Our target is L-threonylcarbamoyladenylate synthase from Saprospiraceae.

Target sequence: MMNFLEEAEFSAQLILKNEVILYPTDTIWGIGANINDKSSVERVASIKQRPPNKSFIVLVNSLEMLKRYVIRLHPRIETLLYFHKQPLSIIYPHVKDIPDYLLADDKSLAIRVCHHPFCKELIRILDQPLISTSANFSGEPSPGDFSEINPLLLHKVDYVVEFGRIQKEKSQPSVIAKYDEEGELIFIRE

Starting minibinder: MSKEEPYDVEELLNLGLTFKANGKSRRYKFSDFIPEEGEPTEEEIREALISVHRAYFRFVRENR

Nothing here rests on a binding measurement: every structure and every effect is a prediction.

We begin with the binder mutation K20E, which leaves predicted binding essentially unchanged. On the binder's first strand, K20 rests against the target's I186 and hydrogen-bonds, backbone to backbone, with the target's F187. Glutamate does both as well, so the charge seems to matter little here. The starting design remains the incumbent.

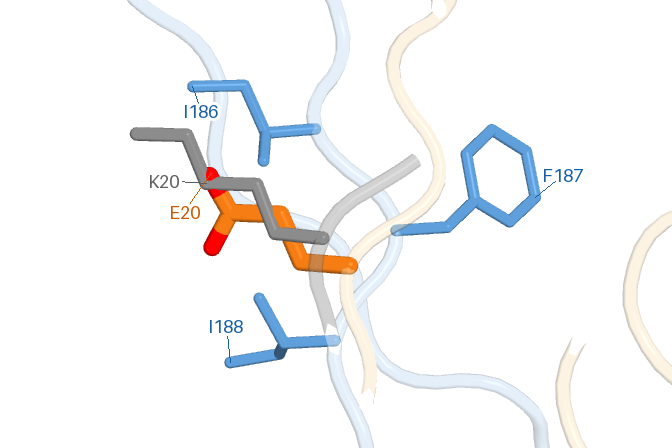
K20E beside the target's I186, F187 and I188, with the old side chain in gray, the new one in orange and target residues in blue. These views use one predicted model apiece and draw its polar contacts as dashes; a bond that most other predictions lack is treated as absent in the text.

The next candidate pairs D8E with Y56R, and the complex is predicted to be about as stable as before. In the binder's opening loop, D8 only grazes the target's T79, whereas E8 packs against it and adds a hydrogen bond involving the backbone. On the second helix, arginine retains the tyrosine's contact with the target's V175 and F187 but gives up its hydrogen bonds to the backbone of I188 and R189. The binder's K20 also loses its backbone bond. Gains and losses may cancel, and neither mutation is kept.

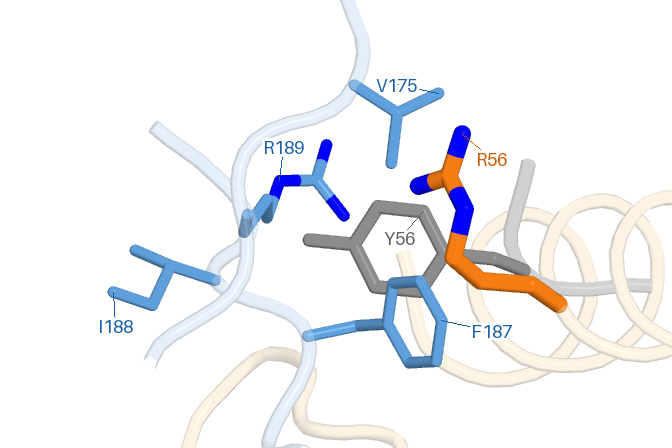
Y56R with the target's V175, F187, I188 and R189.

Now take G16H with I45K. Together they are predicted to destabilize the complex. Histidine preserves the first strand's backbone bond to the target's L185 and adds contact with its E184, while lysine, on the second helix, still lies against the target's F83. The contacts offer no clear explanation. Putting a charge beside that aromatic ring could be costly, but we cannot separate the two mutations, and both are dropped.

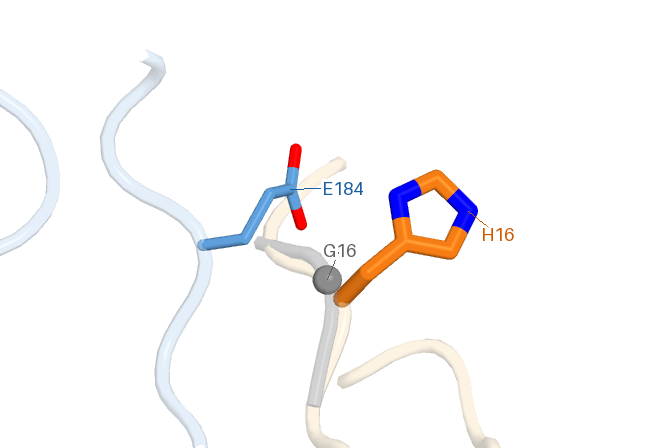
G16H next to the target's E184.

With G16N and Y56S, predicted binding hardly moves. Asparagine packs against the target's E184 and hydrogen-bonds to it. The small serine still touches the target's F187 but lets go of V175, I188 and R189, and the binder's H53 parts from the target's H84. Either the asparagine compensates, or the tyrosine matters less than its reach suggests. The incumbent stays.

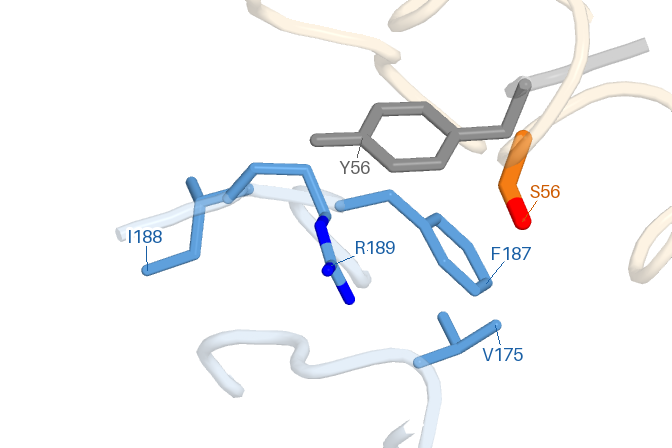
Y56S with the target's V175, F187, I188 and R189.

N14Y, on the binder's first helix, makes no appreciable difference to predicted binding. Asparagine and tyrosine alike merely brush the target's R76, so the larger ring appears to find little to hold. Hydrogen bonds appear elsewhere, from the binder's E11 and T18 to the target's R76 and E184 respectively, without evident benefit. We keep N14.

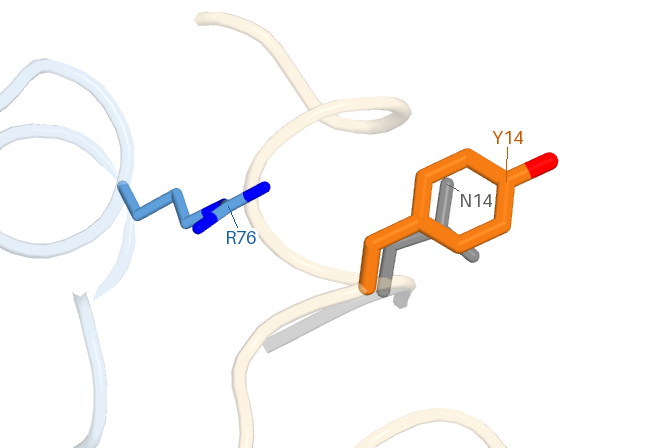
N14Y near the target's R76.

Combine E11D with L15Q, and predicted binding is far weaker. On the first helix, aspartate forms a salt bridge with the target's R76 but loses the glutamate's contact with P75. In the loop that follows, L15 reaches the target's R76, E184 and L185, while glutamine reaches only R76, and the whole binder shifts. A polar amide is plausibly a poor replacement for leucine between the target's helix and strand, though E11D may share the blame. The pair is set aside.

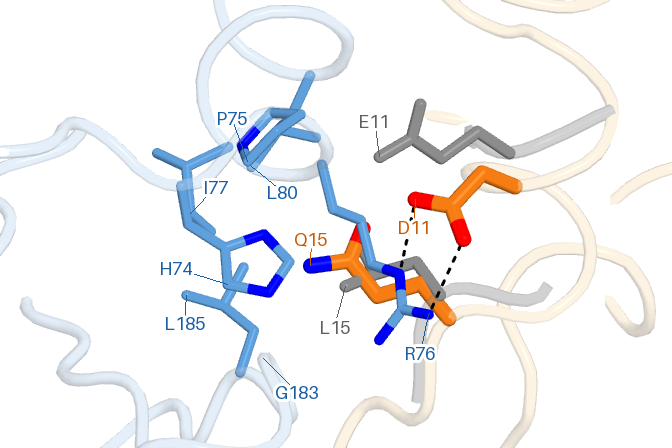
L15Q and E11D among the target's H74, P75, R76, I77, L80, G183 and L185.

T18I is predicted to stabilize the complex. This first-strand position keeps its backbone bonds to the target's L185 and F187, and its side chain now packs against E184 as well as I186. The binder's E11 also gains a hydrogen bond with the target's R76. Isoleucine shares threonine's strand-friendly branching but is larger and nonpolar, so it probably covers the neighboring isoleucine more effectively. This candidate becomes the incumbent.

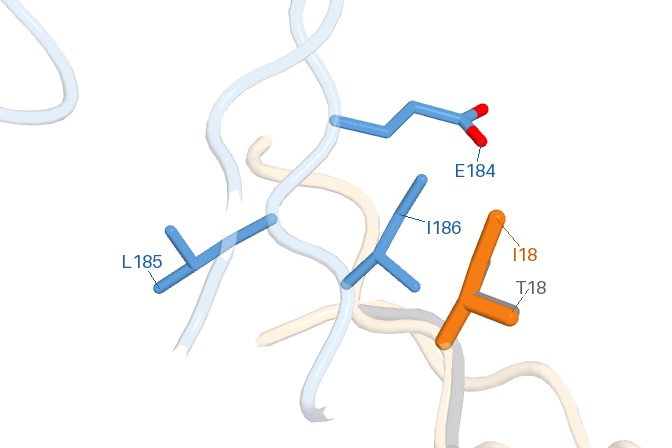
T18I alongside the target's E184, L185 and I186.

On that background, Y7L is neutral for predicted binding. In the opening loop, tyrosine lies across the target's T79, Y82 and F83. Leucine holds on to the two aromatic residues but loses T79, and the binder's P6 slips off the target's Y82. A smaller hydrophobic side chain apparently suffices, but with nothing gained, Y7 stays.

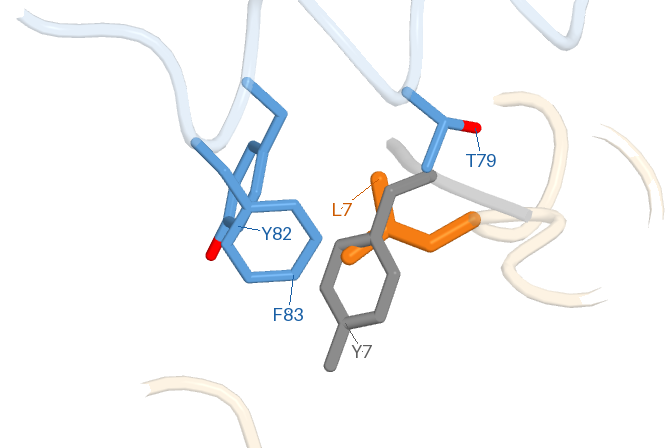
Y7L facing the target's T79, Y82 and F83.

F19W is predicted to destabilize the complex severely. In the incumbent, F19 extends from the first strand to meet the target's F187. With tryptophan, no reliable bound arrangement emerges, so we have no new contacts to read. The likely trouble is a double ring too bulky for a space that suits phenylalanine. F19 is retained.

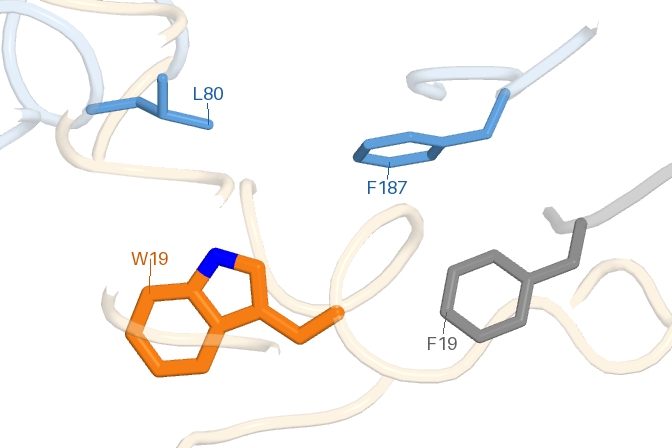
F19W laid onto the incumbent's pose, with the target's L80 and F187.

For G16T together with A21V, predicted binding is stronger. Both lie on the first strand. Threonine keeps the backbone bond to the target's L185 and adds packing against E184, while position 21 makes no lasting target contact as either residue. The binder's L15 picks up the target's I77, although E11 loses its hydrogen bond to the target's R76 and I50 its contact with the target's Q86. Histidine and asparagine also reached E184 in candidates that did not improve, so that contact is unlikely to be the whole story. Threonine and valine both favor strands and may steady this one. The pair enters the incumbent, with the credit undivided.

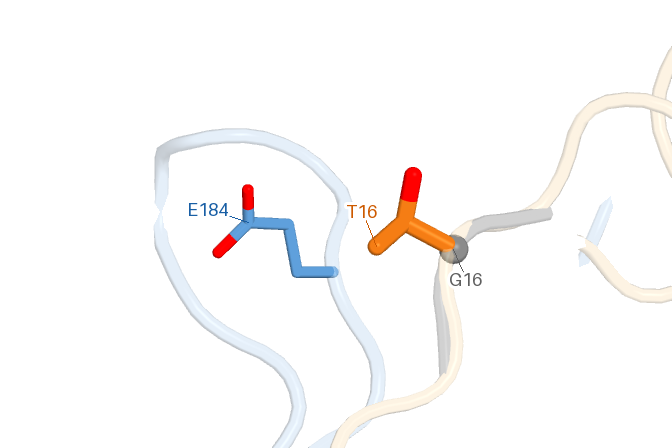
G16T beside the target's E184.

H53I, on the second helix, strengthens predicted binding. Histidine hydrogen-bonds to the target's H84 and packs against H84, Q86 and V175. Isoleucine keeps only the packing with H84 and Q86, so the contacts alone do not account for the gain. Perhaps a nonpolar side chain is cheaper to bury here than a polar ring. The incumbent now carries I53 too.

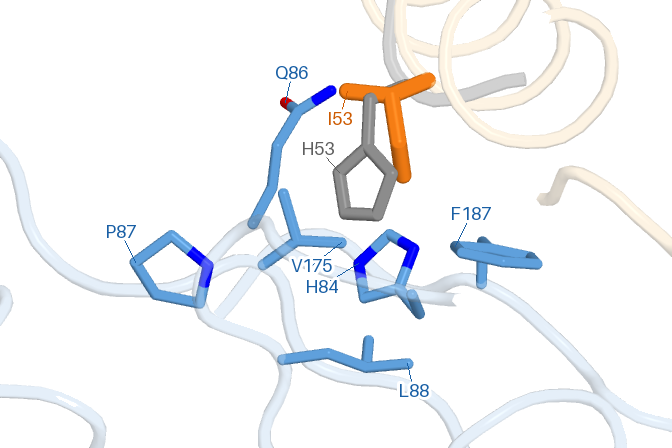
H53I among the target's H84, Q86, P87, L88, V175 and F187.

With E10A, the predicted stability of the complex holds level. Neither glutamate nor alanine at this first-helix position keeps in touch with the target, which fits the lack of effect. The mutation is not adopted.

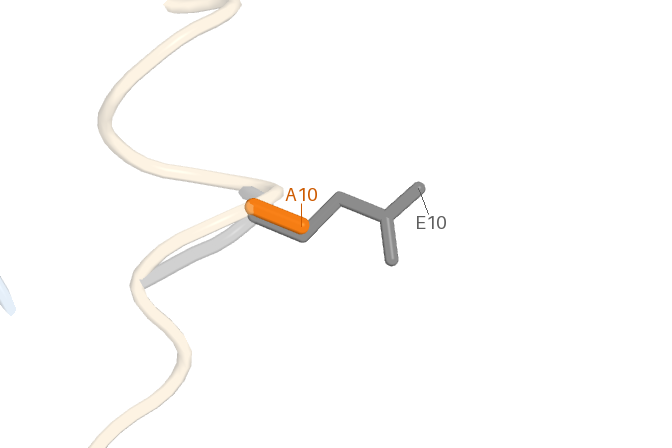
E10A, with no target residue close enough to be drawn.

Y7R and N14E together make predicted binding much weaker. The binder's Y7 had covered the target's T79, Y82 and F83, while N14 had no consistent contact, and the candidate yields no trustworthy pose. Since leucine was tolerated at position 7, a charge on that aromatic patch is a reasonable suspect, but neither mutation is tested alone. The incumbent stands.

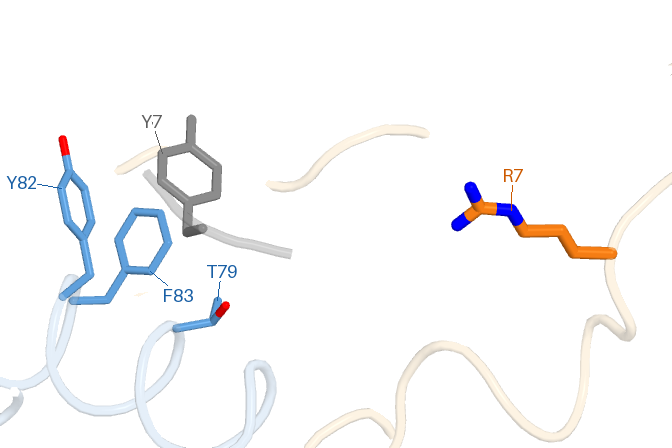
Y7R laid onto the incumbent's pose, with the target's T79, Y82 and F83.

L15M is predicted to destabilize the complex greatly. Leucine sits against the target's R76, I77 and L185, and methionine trades I77 for L80. The binder's E11 comes away from the target's H74 and P75, and new contacts from the binder's L17 and I53 do not make up the loss. Methionine is hydrophobic too, so, taken with the glutamine candidate, this suggests that the site needs leucine's compact, branched shape. We keep L15.

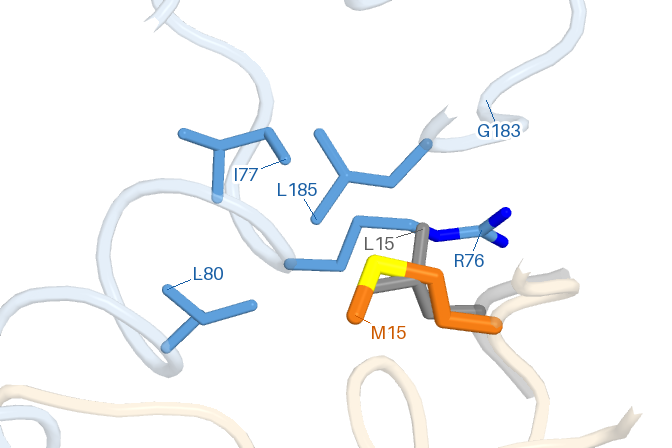
L15M among the target's R76, I77, L80, G183 and L185.

E5M leaves predicted binding about where it was. Glutamate in the opening loop has no settled partner, whereas methionine reaches the target's Y82. A contact at this exposed edge seems to be worth little, and E5 stays.

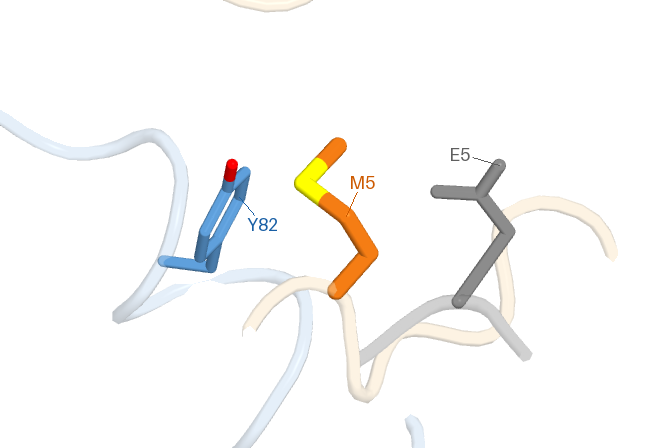
E5M near the target's Y82.

The best design overall therefore carries G16T, T18I, A21V and H53I. Its predicted binding is far stronger than the starting design's, and its interface is modelled with confidence.

Final sequence: MSKEEPYDVEELLNLTLIFKVNGKSRRYKFSDFIPEEGEPTEEEIREALISVIRAYFRFVRENR

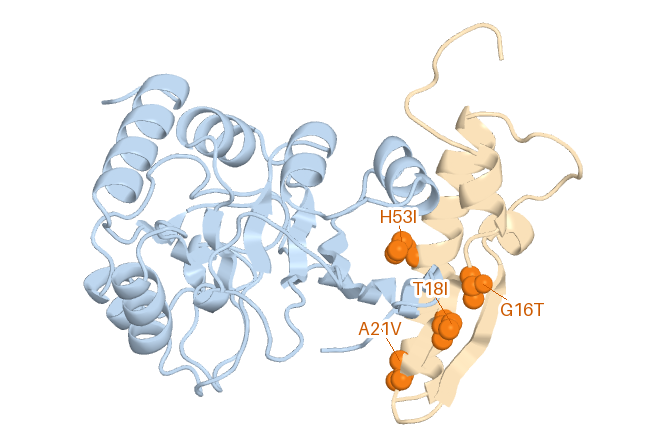
The final complex, with the target in pale blue, the binder in pale orange and the side chains that differ from the start as orange spheres.

So what does this target want? The predictions favor a binder strand, positions 16 to 20, that pairs backbone to backbone with the target's L185 and F187. Branched side chains suit it: isoleucine at 18, over the target's I186, and threonine at 16 together with valine at 21. They favor leucine at binder position 15, against the target's R76, I77 and L185, and phenylalanine at 19, against its F187.

Around that core, the predictions favor hydrophobic cover for the target's T79, L80, Y82 and F83, supplied by the binder's Y7, L12, I45 and L49, with leucine also acceptable at 7. Beside the target's H84 and Q86, they prefer isoleucine to histidine at binder position 53. Binder positions 5, 10 and 20 tolerate the substitutions tried, and 56 appears forgiving, though it was changed only in pairs.

They argue against extra bulk at binder position 19, against replacing L15 even with methionine and, more tentatively, against positive charges at 7 and 45, facing the target's aromatic patch. Throughout, a side chain's fit appears to matter more than simply adding contacts.